The target is the N-terminal domain-containing protein of tRNA uridine(34) hydroxylase from flowering plants (Mesangiospermae), and the sequence used here may be just one domain. Its binding site is a sheet of strands carrying hydrophobic, polar and positively charged side chains, bordered by helices and loops.

Target sequence: MAASESPTEGGDGAGVLLYYKYAPVPDIPSLVHFYESNCRSLALLGRVRIAPDGVNVTVGGSMPSLEKHIAAVKSMSLFEGTDFKLASCDHPSDDKIAKECGFTSLSIRVVKVLHWRYKMRNSISLY

The starting design was a three-helix minibinder of 70 residues: GQRSLIEAALAIFEEMLREYSENSGEKISPEEIREAVRRFESALKYLSDDWGPEAIGHFMDDFFYSFVDQ

Each variant was made from the best design so far, called the template, and compared with it. All structures and outcomes here are computed predictions, untested by experiment.

## Variant 1: S4Q

S4Q made predicted binding no different. Binder Ser4, in the first helix, only grazed target Tyr127, and the longer glutamine found no lasting partner. Contacts shifted elsewhere without a net benefit, so the starting design remained the template.

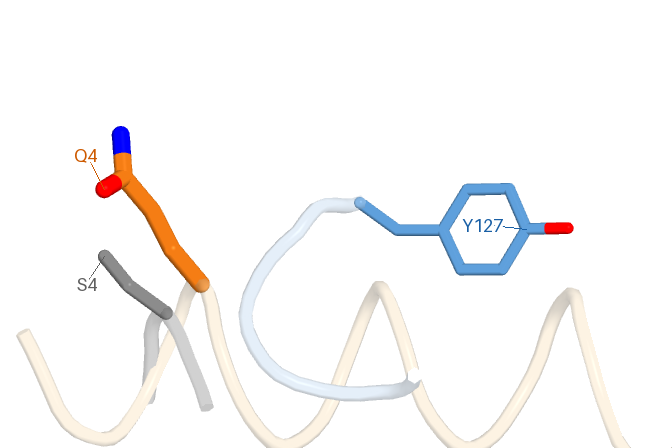
S4Q near target Tyr127, with the old side chain in gray, the new one in orange and target residues in blue. The close-ups each come from a single predicted structure, whose polar contacts are dashed; the discussion ignores those that don't recur across predictions.

## Variant 2: I12L+F59V

With I12L+F59V, the binder's modelled hold on the target loosened. Binder Ile12 had rested against target Ser123 and Ile124, and Phe59, in the binder's third helix, against target Thr58. The variant could not be placed reliably. Losing the aromatic ring may have left a gap, but neither mutation was tested alone.

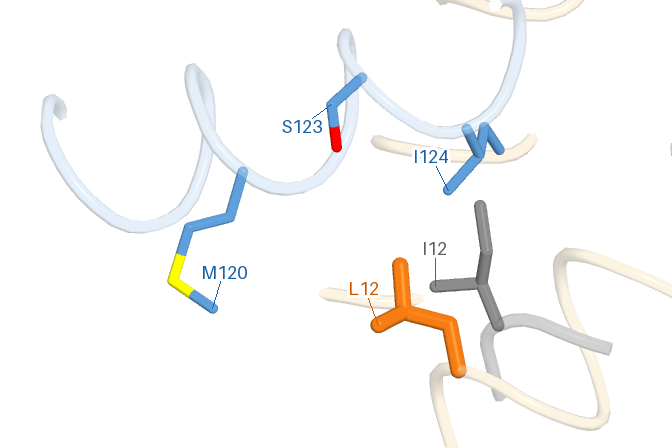
I12L beside target Met120, Ser123 and Ile124.

## Variant 3: L47Q+D62E

Given L47Q+D62E, binding was expected to diminish. Leu47, in the binder's second helix, had met target Val16, while binder Asp62 lay against target Arg47 and Thr58. No dependable arrangement emerged. Making a hydrophobic contact polar could have been responsible, as could lengthening the acid.

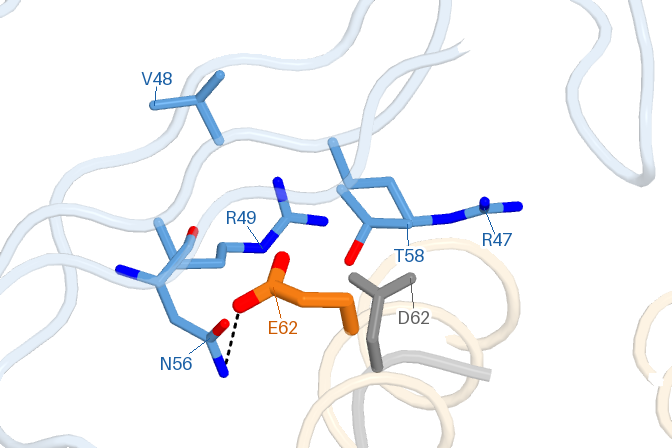
D62E among target Arg47, Arg49, Asn56 and Thr58.

## Variant 4: I12V+L47N

Relative to the template, I12V+L47N made the predicted interaction weaker. Valine shortened the side chain facing target Ser123 and Ile124, and asparagine put an amide where leucine had met target Val16. The binder's position became uncertain. As in the previous variant, a polar replacement for binder Leu47 was a plausible cause.

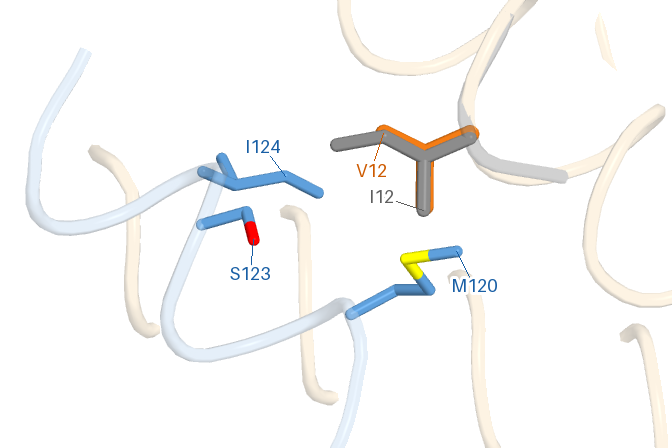
I12V near target Met120, Ser123 and Ile124, with the variant laid onto the earlier design's pose.

## Variant 5: L5R+D62R

L5R+D62R amounted to a downgrade in predicted binding. Binder Leu5 had only brushed target Tyr127, whereas binder Asp62 sat against target Arg47. An arginine at 62 may have been repelled by that positive neighbour, though there was no trustworthy complex to confirm it.

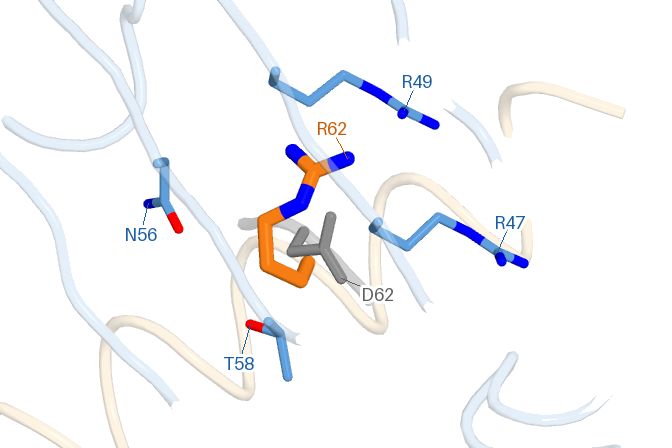
D62R with target Arg47, Arg49, Asn56 and Thr58.

## Variant 6: A55D

A55D made predicted binding stronger. Ala55, in the binder's third helix, had scarcely reached target Leu18, Tyr20 and Lys85. Aspartate settled against Tyr20 and Lys85, hydrogen bonding with the tyrosine and forming a salt bridge with the lysine. A short, negative side chain apparently satisfied polar partners that alanine's methyl group could not.

Elsewhere, binder Tyr46 gained a hydrogen bond to the backbone of target Ser88, and binder Asp62 to target Asn56. This variant became the template.

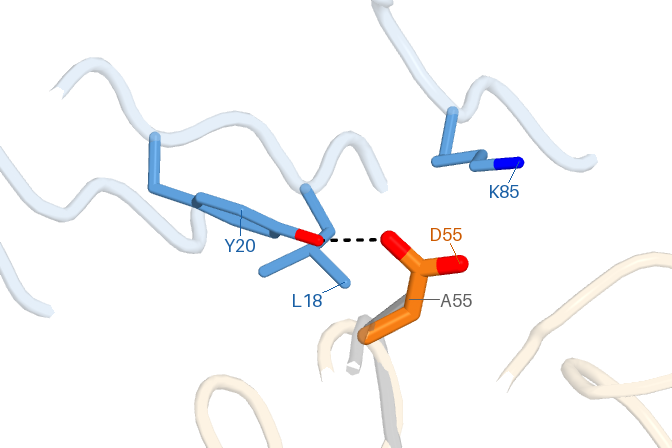
A55D beside target Leu18, Tyr20 and Lys85.

## Variant 7: L47I

With L47I, the computed grip on the target loosened. Leucine's contact with target Val16 gave way to a faint touch on Ala87, and the binder shifted, gaining contacts with target Phe103 but losing hydrogen bonds to the target backbone at Ser88 and Glu100. Isoleucine is similarly hydrophobic but branches closer to the backbone, so shape seemed to matter here.

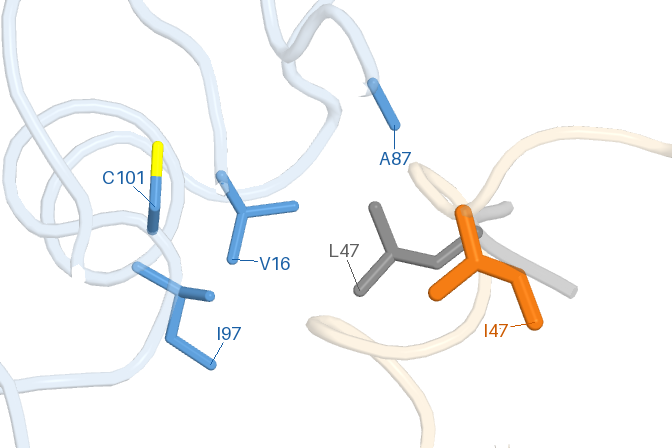
L47I among target Val16, Ala87, Ile97 and Cys101.

## Variant 8: I12V+D62N

Given I12V+D62N, binding was expected to improve. Binder Val12 drew back from target Met120 and Ile124, keeping only a light touch on Ser123. Binder Asn62 stayed against target Arg47 and Thr58 and still hydrogen bonded to Thr58, though no longer to its backbone or to Asn56. Binder His58 gained a backbone hydrogen bond with target Asn56, and binder Tyr65 met target Arg47.

The mutated positions themselves lost contacts, so they did not readily explain the gain. Both mutations entered the template.

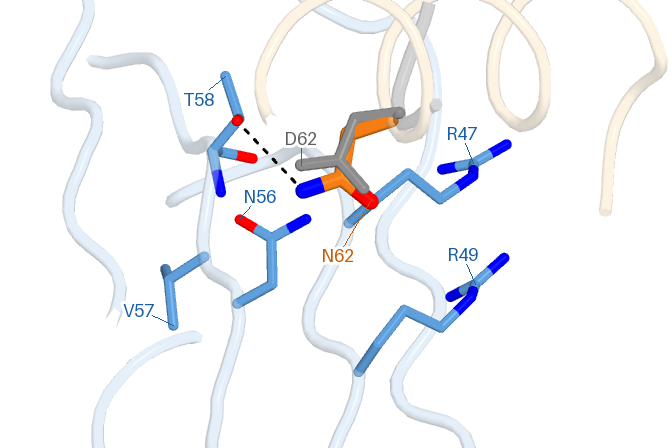
D62N with target Arg47, Arg49, Asn56 and Thr58.

## Variant 9: F64H+D69E

Compared with the template, F64H+D69E made the modelled interaction much weaker. Binder position 64 had no steady target contact before or after, while the acid at 69, in the binder's tail, switched its salt bridge from target Arg47 to Arg109. Binder Asp55 also lost its close fit against target Tyr20. These changes hardly explained so large a drop; Phe64 may have supported the binder's own fold.

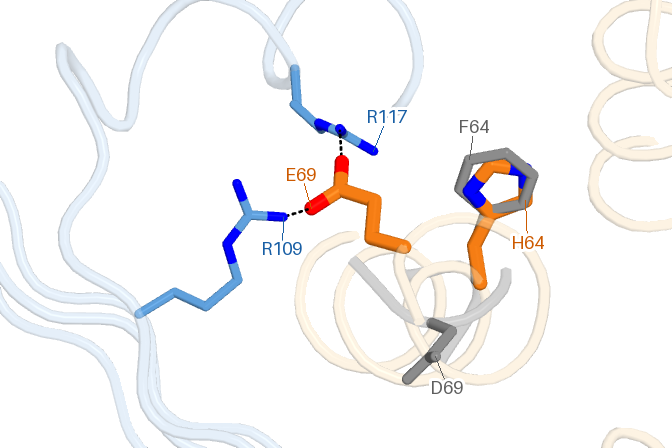
F64H+D69E with target Arg109 and Arg117, the old binder laid onto the new pose.

## Variant 10: L47F+S66A

L47F+S66A counted as a predicted downgrade. Phenylalanine kept the contact with target Val16 and also reached Cys89, Ala98 and Cys101, while binder Ala66 stayed against target Arg47 but lost Phe103. The binder shifted, giving up hydrogen bonds with target Ser88 and Arg49. The larger ring may have won its extra contacts by displacing the rest of the interface.

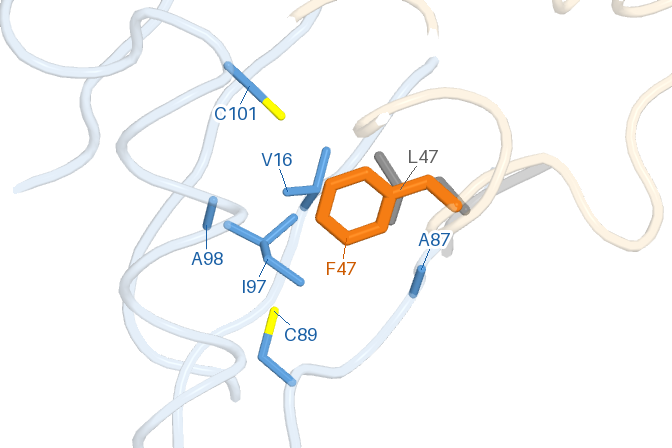
L47F among target Val16, Cys89, Ala98 and Cys101.

## Variant 11: Y46R+S66A

Y46R+S66A strengthened predicted binding. Tyr46, in the binder's second helix, had lain along target Ser88, Cys89, Asp94 and Ile97. Arginine gave up the hydrogen bond to Ser88 but stayed against Ile97 and formed salt bridges with target Asp94 and Glu100. Its long stem and positive tip seemed well suited to this acidic helix.

Binder Ala66 kept serine's contacts with target Arg47 and Phe103. That made arginine the likelier contributor, although it was not tested alone. Both mutations were carried forward.

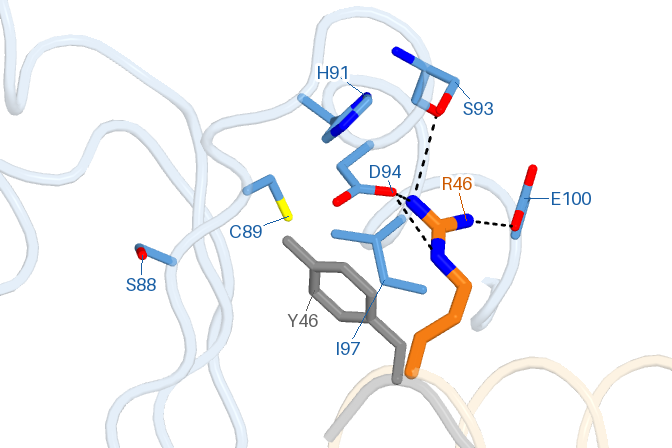
Y46R with target Ser88, Asp94, Ile97 and Glu100.

## Variant 12: R46H+N62R

With R46H+N62R, the predicted hold loosened sharply, and the binder had no reliable placement. Histidine, shorter and mostly neutral, replaced the arginine that had bridged target Asp94 and Glu100. Meanwhile, a bulky positive residue beside target Arg47 replaced the asparagine bonded to target Asn56 and Thr58. Either change could have been costly.

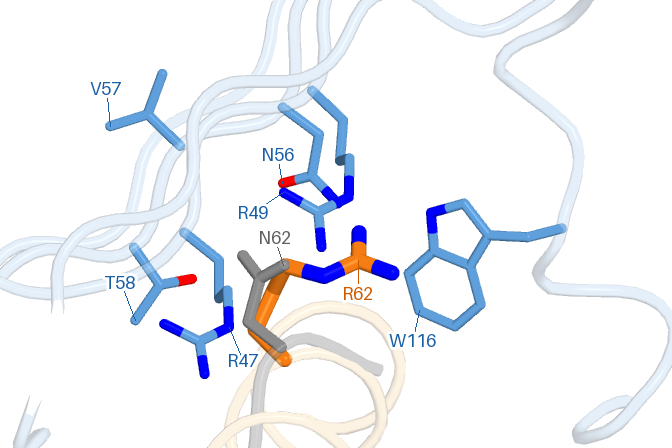
N62R among target Arg47, Arg49, Asn56, Thr58 and Trp116.

## Variant 13: V12L+R46M

Given V12L+R46M, binding was expected to be greatly diminished. Binder Leu12 restored fuller contact with target Met120, Ser123 and Ile124. Binder Met46 still leaned on target Ile97 but could not form the salt bridges with Asp94 and Glu100. This suggested that length without charge was not enough at 46, though the leucine may have shared the blame.

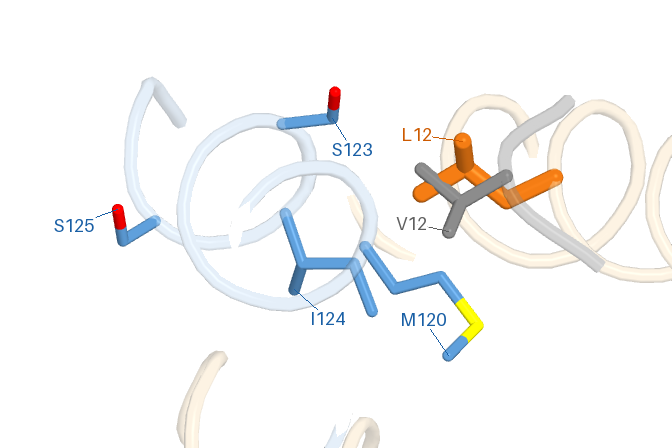
V12L beside target Met120, Ser123 and Ile124.

## Variant 14: E54Q+D69E

Relative to the template, E54Q+D69E left the computed interaction neither stronger nor weaker. Binder residue 54 moved from target Tyr20 to Arg121. Binder Glu69 formed salt bridges with target Arg47, Arg49 and Arg109, where aspartate had made only glancing contact. However, binder Gln70 lost its backbone hydrogen bonds to the same patch, perhaps cancelling the gain. The template stayed as it was.

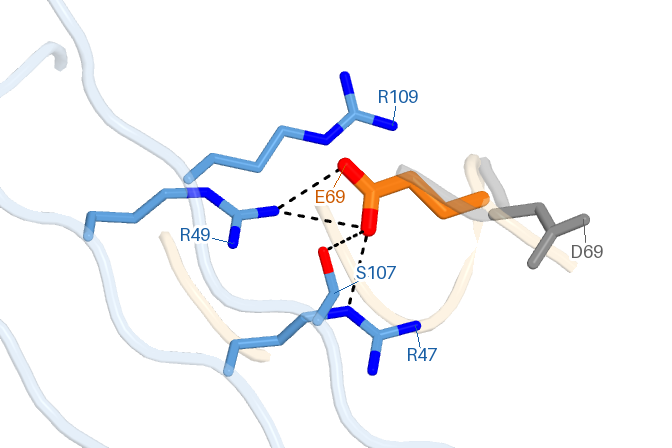
D69E with target Arg47, Arg49, Ser107 and Arg109.

## Variant 15: E19A+Q70D

E19A+Q70D was a step down for modelled binding. Binder position 19 had no lasting target partner in either form. Binder Gln70 had made backbone hydrogen bonds with target Arg49, Ser107 and Arg109, but aspartate held none of them, despite a charge that might seem ideal near arginines. Releasing the tail may have hurt, although an effect of E19A within the binder remained possible.

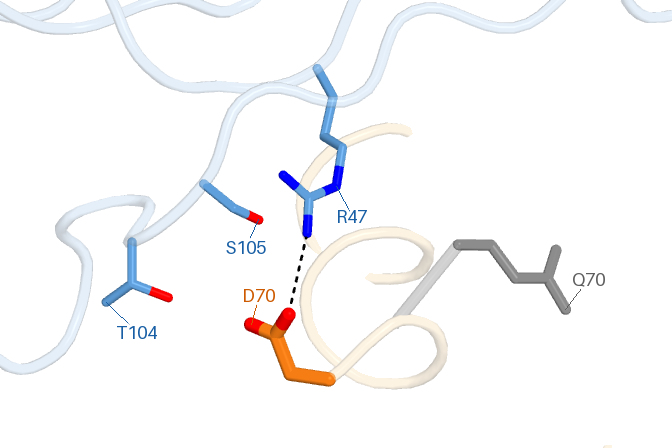
Q70D with target Arg47, Thr104 and Ser105, the old binder laid onto the new pose.

## Variant 16: D55I

D55I made predicted binding far weaker. Isoleucine's side chain could reproduce neither the hydrogen bonding to target Tyr20 nor the salt bridge with Lys85, and no convincing complex emerged. As a lone mutation, it strongly supported the inference that the binder's aspartate was a polar anchor.

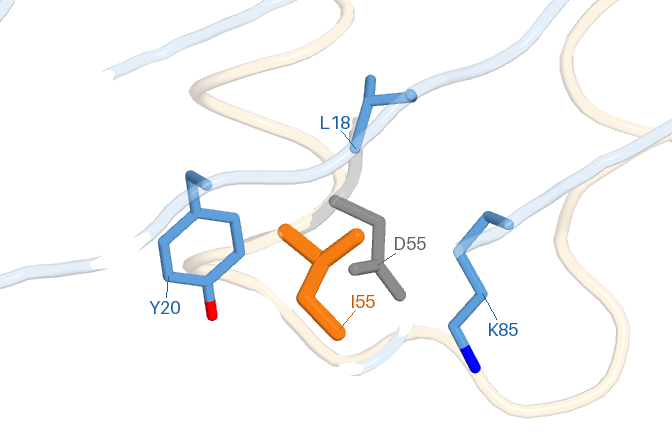
D55I beside target Leu18, Tyr20 and Lys85.

## Variant 17: R46H+G57I

With R46H+G57I, the modelled hold became much looser. Binder His46 had no steady contact, leaving target Asp94, Ile97 and Glu100 without the arginine. Binder Gly57 had skimmed target Trp116 and Met120, whereas isoleucine reached Arg121 and Ile124. Whatever that added, it apparently could not replace the salt bridges.

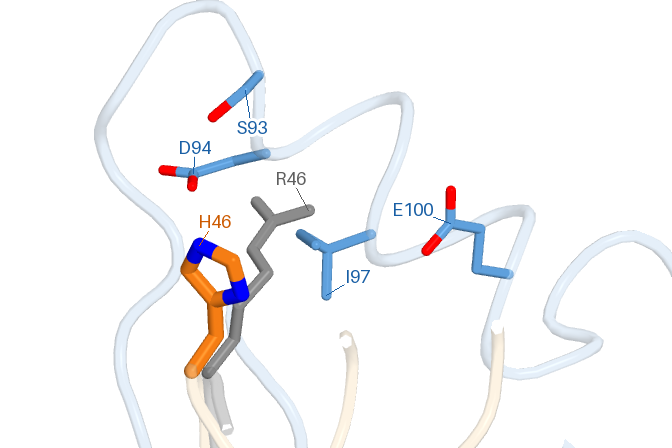
R46H near target Ser93, Asp94, Ile97 and Glu100.

## Variant 18: R46Q+F59Y

Given R46Q+F59Y, expected binding fell steeply. Binder Gln46 lost the salt bridges and only brushed the target stretch from Ala87 to Asp90. Binder Tyr59 kept target Thr58 but lost Leu18 and Phe103, perhaps because its hydroxyl suited those hydrophobic neighbours poorly. Binder Leu47 also left target Val16, so both charged and hydrophobic contacts suffered.

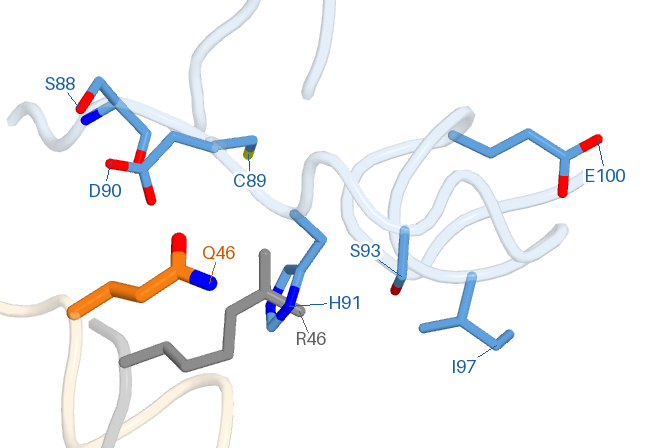
R46Q with target Ser88, Cys89, Asp90, Ile97 and Glu100.

## The final design

The best design was variant 11, carrying I12V+Y46R+A55D+D62N+S66A. It was predicted to bind far better than the starting design, with a confidently modelled interface.

Final sequence: GQRSLIEAALAVFEEMLREYSENSGEKISPEEIREAVRRFESALKRLSDDWGPEDIGHFMDNFFYAFVDQ

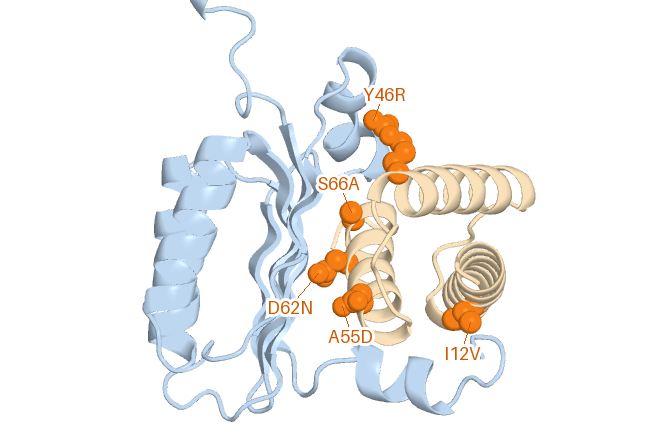
The whole final complex, with the target in pale blue, the binder in pale orange and side chains that differ from the start as orange spheres.

## What this target wants

The predictions favored two charged anchors on the binder: aspartate at 55, facing target Tyr20 and Lys85, and arginine at 46, facing target Asp94 and Glu100. The evidence for Asp55 was the cleanest, since it came from single mutations. Every variant replacing Arg46 fared far worse, though each also carried another mutation.

Hydrophobic contacts appeared to depend on shape. The predictions favored leucine at binder 47, against target Val16 and Ile97, and phenylalanine at binder 59, against target Leu18, Thr58 and Phe103. Binder Trp51 met target Leu18 and Lys85, and binder His58 met target Tyr20, Tyr22 and Asn56, but neither was varied. The best design also had a compact, neutral asparagine at 62, hydrogen bonding to target Asn56 and Thr58, and kept Gln70, which tied its tail to target Arg49, Ser107 and Arg109.

On the binder, the predictions argued against isoleucine at 55 or 47 and, less directly, against polar or aromatic residues at 47, arginine at 62, neutral residues at 46 and replacing Phe59 or Phe64. Above all, they favored matching charge and shape while preserving existing contacts, since extra contacts in one place often came with losses in another.